An isoleucine on an exposed helix marked out this site on a DUF4160 domain-containing protein from Alphaproteobacteria. It shared the helix with other nonpolar side chains and with charged glutamates and arginines. The binder was a nanobody (VHH) of 120 residues.

Target sequence: MMTTVTQIGKIKISVYADDHNPPHFHVASPEAVAIVRIRDVVVIGGDEAHAHVKVAIEWAKRHRERIALVWIEMNG

Starting nanobody: QVQLQESGGGLVQAGGSLRLSCAASGSTFSDYAYGWYRQAPGKQRELLASIDTDGSTSYADSVKDRFTISRDNAKNTVYLQINSLKPEDTAVYYCNSINSELLDVDFGYWGQGTQVTVSS

Predicted structure:
Amino acid sequence: MMTTVTQIGKIKISVYADDHNPPHFHVASPEAVAIVRIRDVVVIGGDEAHAHVKVAIEWAKRHRERIALVWIEMNG
Amino acid sequence: QVQLQESGGGLVQAGGSLRLSCAASGSTFSDYAYGWYRQAPGKQRELLASIDTDGSTSYADSVKDRFTISRDNAKNTVYLQINSLKPEDTAVYYCNSINSELLDVDFGYWGQGTQVTVSS
């Protein structure tokens, strides 16, 4: 089960239910995927260098609290 | 650590309004962002509204025109004004919080919530 936190053009930022590692979110676009730790917005898997992932990271830095509240919704 | 107590629910006719309260106890209320959630029987819990430490708000599309989240830092309380209520809004409503400075991995303290029941 997955909830989309936001979509920036083709780039989706999502949180999955029953996800166990440190609290994290997923970035997905047609060209790139990444897994990003919520605490410090650090890429822990996937294509950190891709422009779509960088856009998602900049958005996420400004909205960390909102992403964390969605994590609580899905996994809390 | 913040402790949260929900109140303000009840039985209400469709089209009516309620104001839900989330009272926080603790010395650091202003360091937290807050969210209001609901869960109806047999459904997954859903984030309805959030309010950040700077007062910025966000809403789920399903409630955006009818619900308003606010905070009163002097009273250590977060509110959810819920207007134009429909039977499908019937659920237990919960608040939760996250420490904006720490964004700790140890998330989520769910209380008993407050029941909202909307009759047709």
């Amino acid at each position: 089960m997955m909830t989309t936190v936001t979509q920036i053009g083709k780039i989706k930022i999502s949180v999955y239910a029953d996800d166990h590692n440190p609290p994290h979110f997923h970035v997905a676009s047609p060209e790139a995927v990444a897994i990003v730790r919520i605490r410090d917005v650090v890429v822990i898997g996937g294509d950190e260098a891709h422009a779509h992932v960088k856009v998602a990271i900049e958005w996420a830095k400004r909205h960390r609290e909102r992403i964390a509240l969605v994590w609580i919704e899905m996994n809390g | 650590q913040v402790q949260l107590q929900e109140s303000g629910g009840g039985l209400v006719q469709a089209g009516g309004s309620l104001r839900l309260s989330c009272a926080a106890s603790g010395s650091t209320f202003s360091d937290y962002a807050y969210g209001w959630y609901r869960q109806a029987p047999g459904k997954q819990r859903e984030l309805l509204a959030s309010i950040d430490t700077d007062g910025s708000t966000s809403y789920a599309d399903s409630v955006k025109d009818r619900f308003t989240i606010s905070r009163d830092n002097a009273k250590n309380t977060v509110y959810l004004q819920i207007n134009s209520l429909k039977p499908e809004d019937t659920a237990v409503y919960y608040c939760n919080s996250i420490n904006s400075e720490l964004l700790d991995v140890d998330f989520g303290y769910w209380g008993q919530g407050t029941q909202v029941t909307v009759s047709s």

Residues are numbered sequentially along each chain, not by an antibody scheme. Every structure and every verdict on binding came from prediction, not measurement.

In the starting model, the nanobody's CDR3 and framework gathered around that isoleucine, the target's Ile72, and the nearby Leu69, while CDR2 faced the target's Glu65 and Arg66. Each round altered the running best, initially the starting nanobody, and was compared with it.

## Round 1: I98L

The substitution I98L changed a CDR3 isoleucine that rested against the target's Ala68, Leu69 and Ile72. The variant ranked lower and was dropped. It gave no reliable binding pose, so its contacts could not be read. Leucine is as large and nonpolar as isoleucine but branches farther from the backbone, which suggested that shape mattered here.

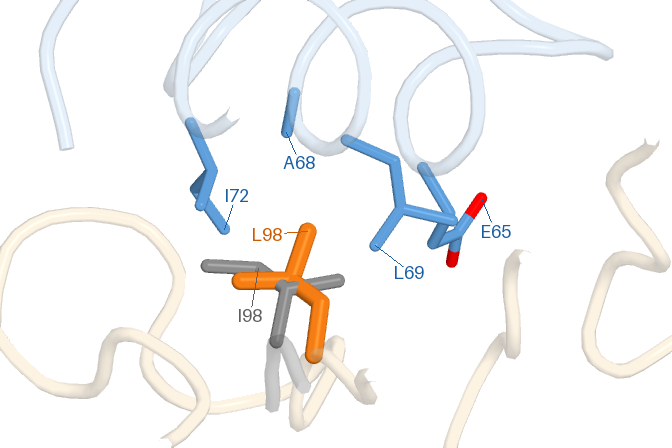
I98L is shown with the old side chain in gray, the new one in orange and the target's Glu65, Ala68, Leu69 and Ile72 in blue. These views use one predicted model apiece and draw its polar contacts as dashes; the text follows the consensus of the predictions, so the two can differ.

## Round 2: S58W

Ser58 in CDR2 touched and hydrogen-bonded to the target's Arg66. With S58W the modelled interaction got much stronger, and the variant became the running best.

Trp58 lay against Arg66 without the hydrogen bond. Elsewhere, the binder's Leu47 lost contact with the target's Val70, and its Ser100 lost a hydrogen bond to Glu65. A broad aromatic ring suits arginine's long chain and flat, charged tip, which probably outweighed those losses.

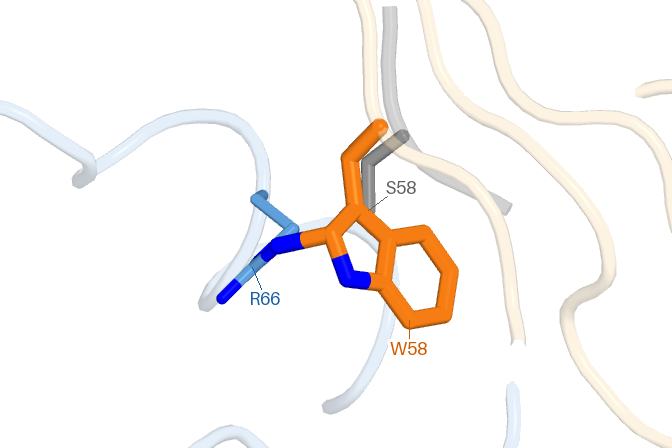
S58W is shown beside the target's Arg66.

## Round 3: D52Y

D52Y replaced a CDR2 aspartate that sat against the target's Glu65, putting like charges close together. This design ranked higher and took over as the running best.

Tyr52 touched both Glu65 and Arg66, and the binder's Leu47 gained contact with the target's Glu73. The substitution may have helped both by removing repulsion and by supplying a ring that could span neighboring side chains.

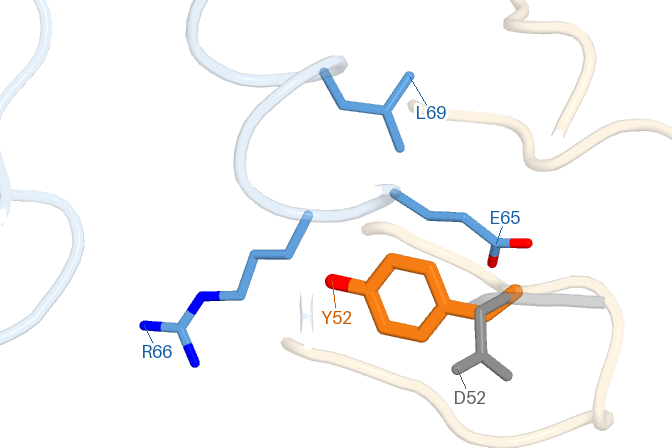
D52Y is shown with the target's Glu65, Arg66 and Leu69.

## Round 4: S97Y and V105S

S97Y and V105S both fell in CDR3. Ser97 only grazed the target's Leu69 and Ile72, and Val105 had no lasting contact at this stage. The pair ranked lower and was set aside.

Neither new side chain engaged the target any further. The binder's Leu103 shifted from the target's Arg64 to Ile38, and its Leu47 left Glu73. The loop may have rearranged, but neither substitution could be singled out.

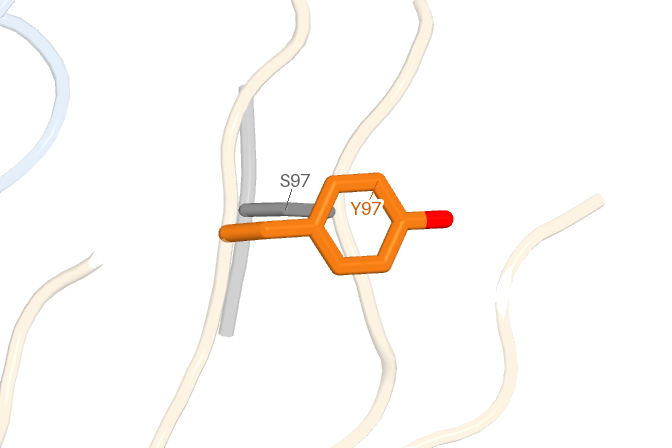
S97Y is shown, with no target residue near enough to draw.

## Round 5: D106Y

Asp106 in CDR3 made no consistent contact with the target. D106Y left the ranking essentially unchanged, and the running best stood. The tyrosine found no partner either, so its ring presumably had nothing to contribute.

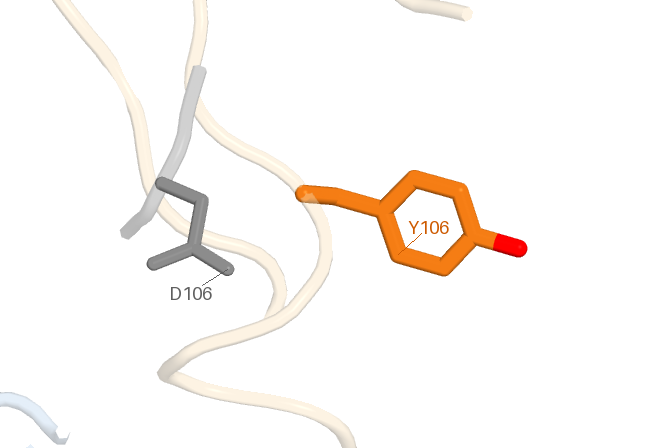
D106Y is shown with the old binder laid onto the new pose and no target residue within drawing range.

## Round 6: N96I and L102W

N96I replaced a CDR3 asparagine that touched the target's Ile72, while L102W replaced a leucine in the same loop that brushed the target's Arg39. The variant ranked far lower and was discarded.

No dependable pose emerged. A branched side chain at 96 or a bulky ring at 102 might have disturbed the loop, but their effects could not be separated.

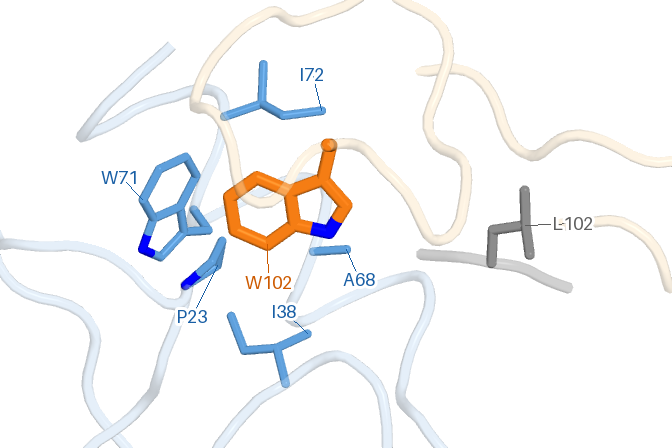
L102W is shown with the variant laid onto the earlier design's pose, near the target's Pro23, Ile38, Ala68, Trp71 and Ile72.

## Round 7: D106K and G108S

D106K and G108S changed CDR3 residues that had no steady hold on the target. The modelled interaction got stronger, and both were carried into the running best.

Lys106 hydrogen-bonded to the target's Asn21 and leaned on Pro23, while Ser108 met the target's Ile72. Serine is also less flexible than glycine and might have steadied the loop. This round alone could not divide the credit.

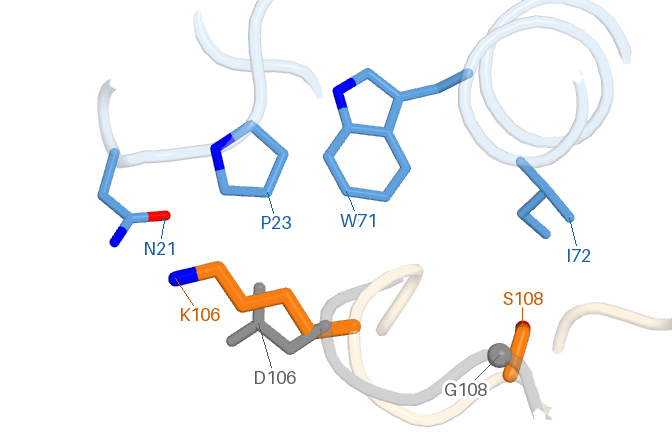
D106K and G108S are shown with the target's Asn21, Pro23, Trp71 and Ile72.

## Round 8: I98M and L103H

In CDR3, Ile98 covered the target's Ala68, Leu69 and Ile72, and Leu103 touched the target's Arg39 and Arg64. Combining I98M with L103H made the modelled interaction much weaker, so neither was kept.

Met98 retained only Ala68, and His103 only Arg39. The binder's Tyr52 gained the target's Leu69, but its Gln44, Ser100 and Val105 lost Met1, Glu65 and Pro23, respectively. Poorer coverage of the helix was a plausible cause, and either substitution could have contributed.

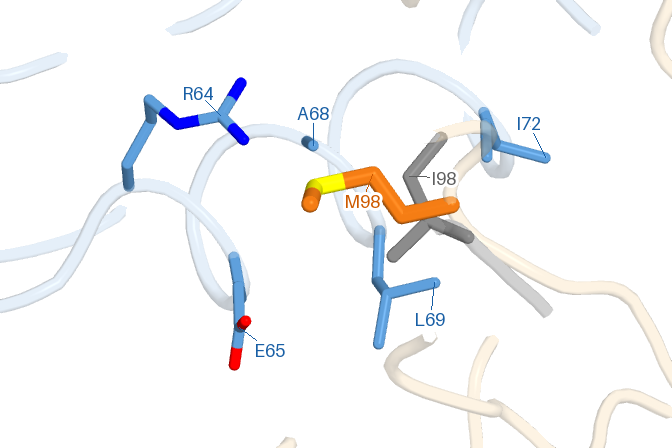
I98M is shown with the target's Arg64, Glu65, Ala68, Leu69 and Ile72.

## Round 9: N96Y and K106I

N96Y altered the CDR3 asparagine beside the target's Ile72, and K106I removed the lysine that reached the target's Asn21 and Pro23. The design ranked far lower and went no further.

Tyr96 touched Leu69 as well as Ile72, while Ile106 lost touch with the target. The binder's Arg45 gained a hydrogen bond to the Ile72 backbone, and its Leu103 reached Glu65. However, the binder's Ile98 came away from Ala68 and Leu69, and its Thr53 no longer rested on Glu65. The ring may have crowded Ile98 aside, though it was not tested alone.

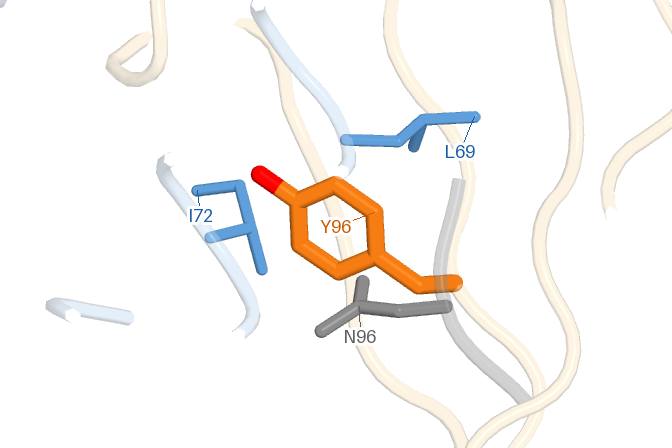
N96Y is shown with the target's Leu69 and Ile72.

## Round 10: V105D

By now Val105 in CDR3 nestled among the target's Pro23, Ala68, Trp71 and Ile72. V105D weakened the modelled interaction, and valine stayed.

Asp105 made no lasting contact, probably because burying a charge in that nonpolar patch was costly. The binder's Phe107 moved onto Pro23, its Ile98 traded Ala68 for Glu65, and its Ser100 gained a backbone hydrogen bond to the target's Arg64. Meanwhile the binder's Leu103 left Arg64, and its Trp110 lost a hydrogen bond to the target's Gly76 backbone.

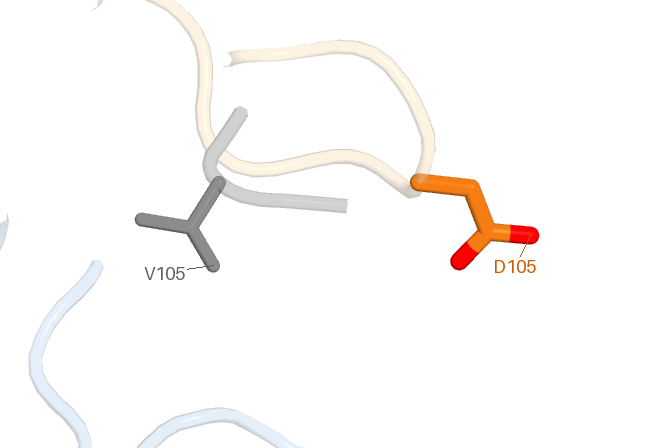
V105D is shown with the old binder laid onto the new pose and no target residue close enough to draw.

## Round 11: D31S

D31S removed a charge from CDR1, where Asp31 had no regular contact with the target. The variant ranked about level with the running best and was not adopted. Ser31 also stayed clear of the target, so the charge apparently mattered little.

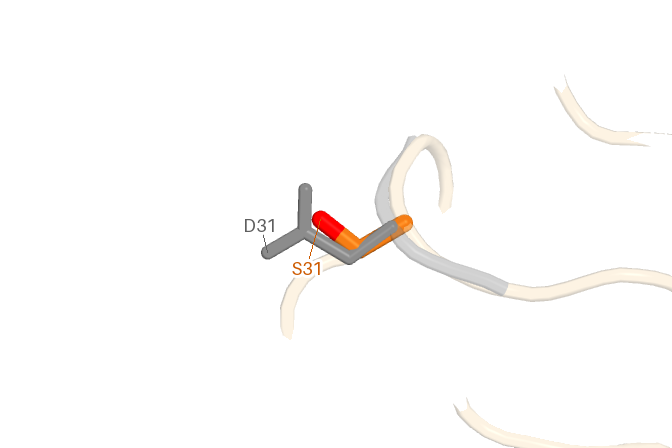
D31S is shown without target residues, none being near enough.

## Round 12: Y52L and S108I

Tyr52 in CDR2 spanned the target's Glu65 and Arg66, and Ser108 in CDR3 touched the target's Ile72. Under Y52L and S108I the modelled interaction became far weaker, leaving the running best in place.

Leu52 reached only Glu65, while Ile108 still met Ile72. The missing Arg66 contact was the visible suspect, but a paired change could not settle the matter.

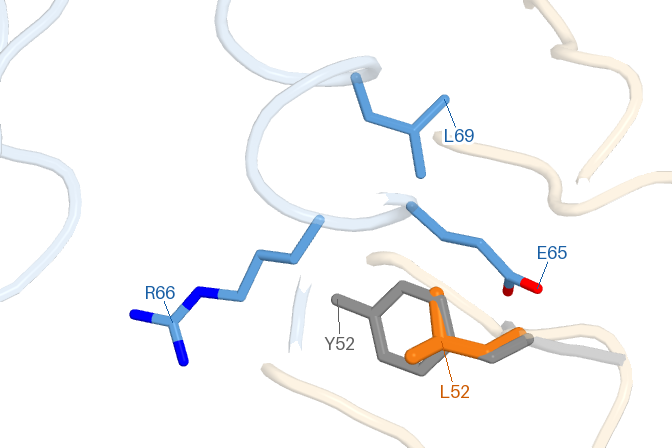
Y52L is shown with the target's Glu65, Arg66 and Leu69.

## Round 13: Y52L

Here Y52L alone replaced the tyrosine lying across the target's Glu65 and Arg66. It too ranked far lower and was dropped.

Leu52 again missed Arg66, and the binder's Val105 lost the target's Ala68. Y52L was therefore enough for a large loss, and the effect of S108I remained unknown. Since leucine is also uncharged, tyrosine's advantage over aspartate probably went beyond charge removal to the reach and flat surface of its ring.

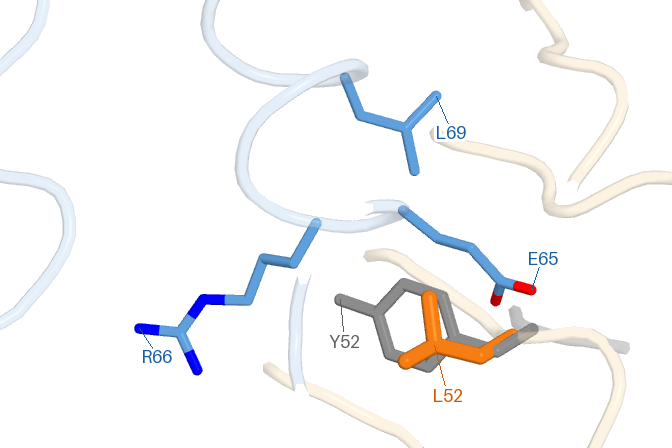
Y52L, as a single substitution, is shown near the target's Glu65, Arg66 and Leu69.

## Round 14: S50R

S50R put arginine in place of a CDR2 serine that only skimmed the target's Leu69. The ranking fell sharply, and serine was retained. The prediction settled on no trustworthy pose. A long, charged side chain probably could not be accommodated so close to the nonpolar face of the helix.

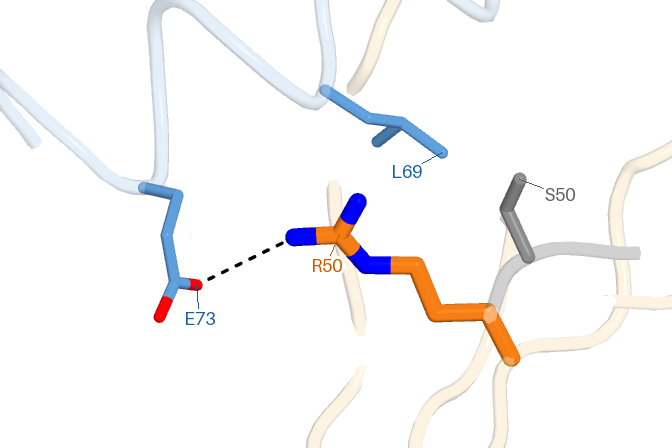
S50R is shown with the target's Leu69 and Glu73.

## Round 15: S97W

Ser97 in CDR3 made only glancing contact with the target's Leu69 and Ile72. The S97W variant ranked lower and was not kept.

Trp97 was just as marginal, so the contacts did not explain the loss. Together with the tyrosine in round 4, it hinted that a large ring here disturbed the loop without adding to the interface.

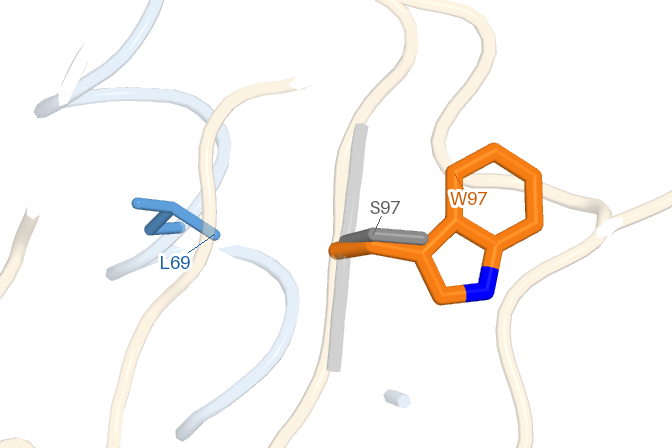
S97W is shown with the target's Leu69.

## Round 16: K106D

K106D restored the original CDR3 aspartate in place of the lysine that hydrogen-bonded to the target's Asn21 and touched Pro23. The modelled interaction hardly changed, and the running best kept its lysine.

Asp106 merely brushed the target's Asn21 and Trp71, so the lysine's contacts seemed dispensable. Because this variant still carried Ser108, it pointed to G108S as the likelier source of the gain in round 7.

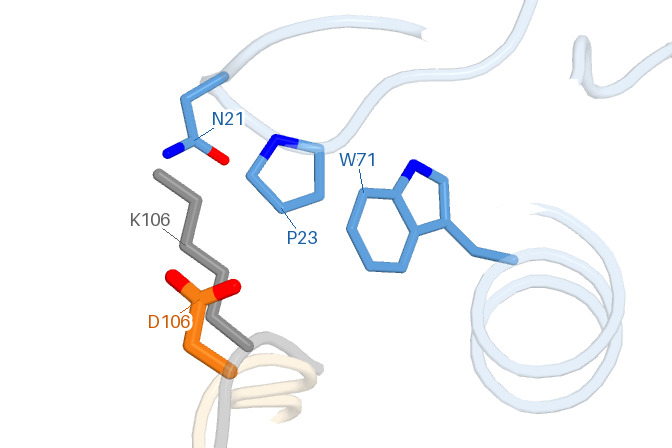
K106D is shown with the target's Asn21, Pro23 and Trp71.

## Round 17: G35M

Gly35, at the end of CDR1, had only faint contact with the target's Leu69. G35M ranked far below the running best and was discarded. No credible pose was found. Glycine's lack of a side chain may have left room for the helix, room that methionine would fill.

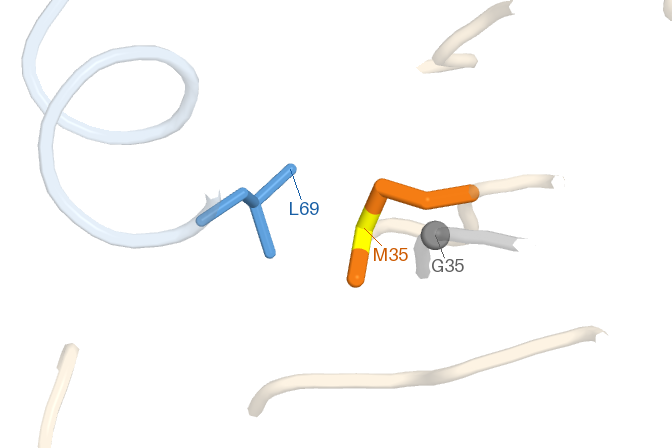
G35M is shown with the target's Leu69.

## Round 18: L102D

L102D introduced a negative charge where Leu102 in CDR3 lightly touched the target's Arg39. The ranking held about steady, and the substitution was not taken up.

Asp102 did form a salt bridge with Arg39. At the edge of an interface, water competes for both charges, which may explain why the pairing brought no predicted benefit.

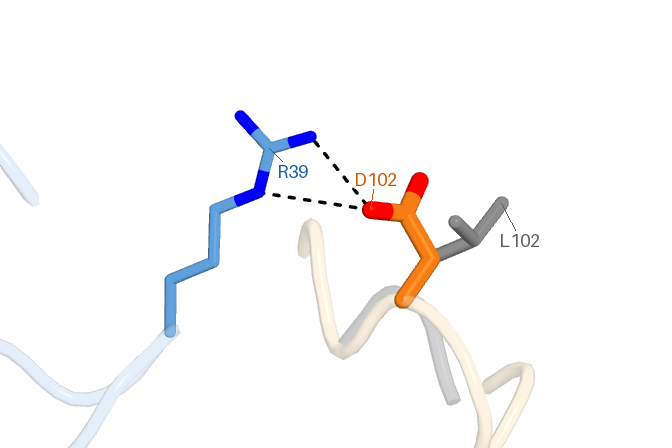
L102D is shown with the target's Arg39.

## Round 19: Y34V

Tyr34 in CDR1 just grazed the target's Leu69. With Y34V the design ranked much the same, and the running best was unchanged. Val34 grazed Leu69 too, suggesting that the ring had contributed little to the interface.

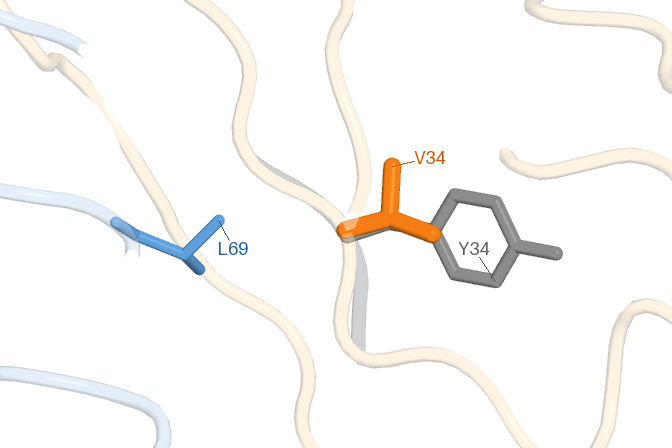
Y34V is shown with the target's Leu69.

## The final design

The best design overall came from round 7 and carried D52Y, S58W, D106K and G108S. It ranked far higher than the start, and its interface was predicted with confidence.

Final nanobody: QVQLQESGGGLVQAGGSLRLSCAASGSTFSDYAYGWYRQAPGKQRELLASIYTDGSTWYADSVKDRFTISRDNAKNTVYLQINSLKPEDTAVYYCNSINSELLDVKFSYWGQGTQVTVSS

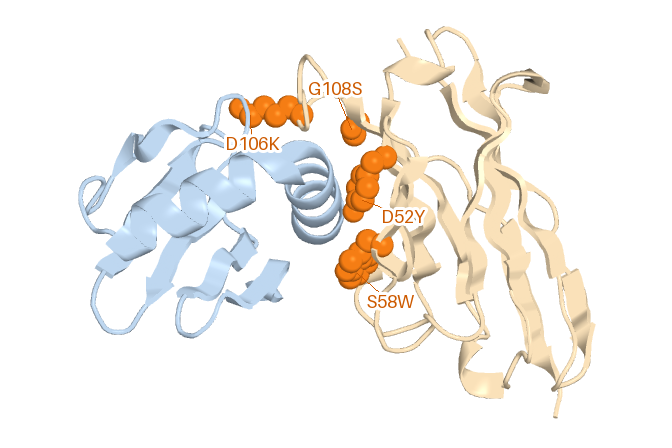
The whole final complex is shown with the target in pale blue, the binder in pale orange and the side chains that differ from the start as orange spheres.

## What this target wanted from a binder

At the charged end of the helix, the predictions favored aromatic rings: the binder's Trp58 against the target's Arg66, and its Tyr52 across Glu65 and Arg66. Aspartate and leucine both ranked lower than tyrosine at 52. The binder's Thr53 supplied hydrogen bonds to Glu65.

Over the target's Ala68, Leu69, Trp71 and Ile72, they favored compact, branched, nonpolar side chains, namely the binder's Ile98 and Val105. The modest Asn96 and Ser108 flanked Ile72, with serine apparently preferable to glycine. The framework's Tyr37, Leu47 and Trp110 completed the modelled interface with close contacts and hydrogen bonds involving backbone atoms, though these positions were never varied.

The predictions disfavored longer side chains at binder positions 35 and 50, large rings at 97, a negative charge at 105 and even leucine at 98. Bulkier residues at 96 and histidine at 103 were suspect, but were tested only in pairs. The single substitutions at 31, 34, 102 and 106 made little difference, even when a salt bridge or hydrogen bond came or went. The predictions thus favored a close fit along the helix over extra polar contacts at its rim.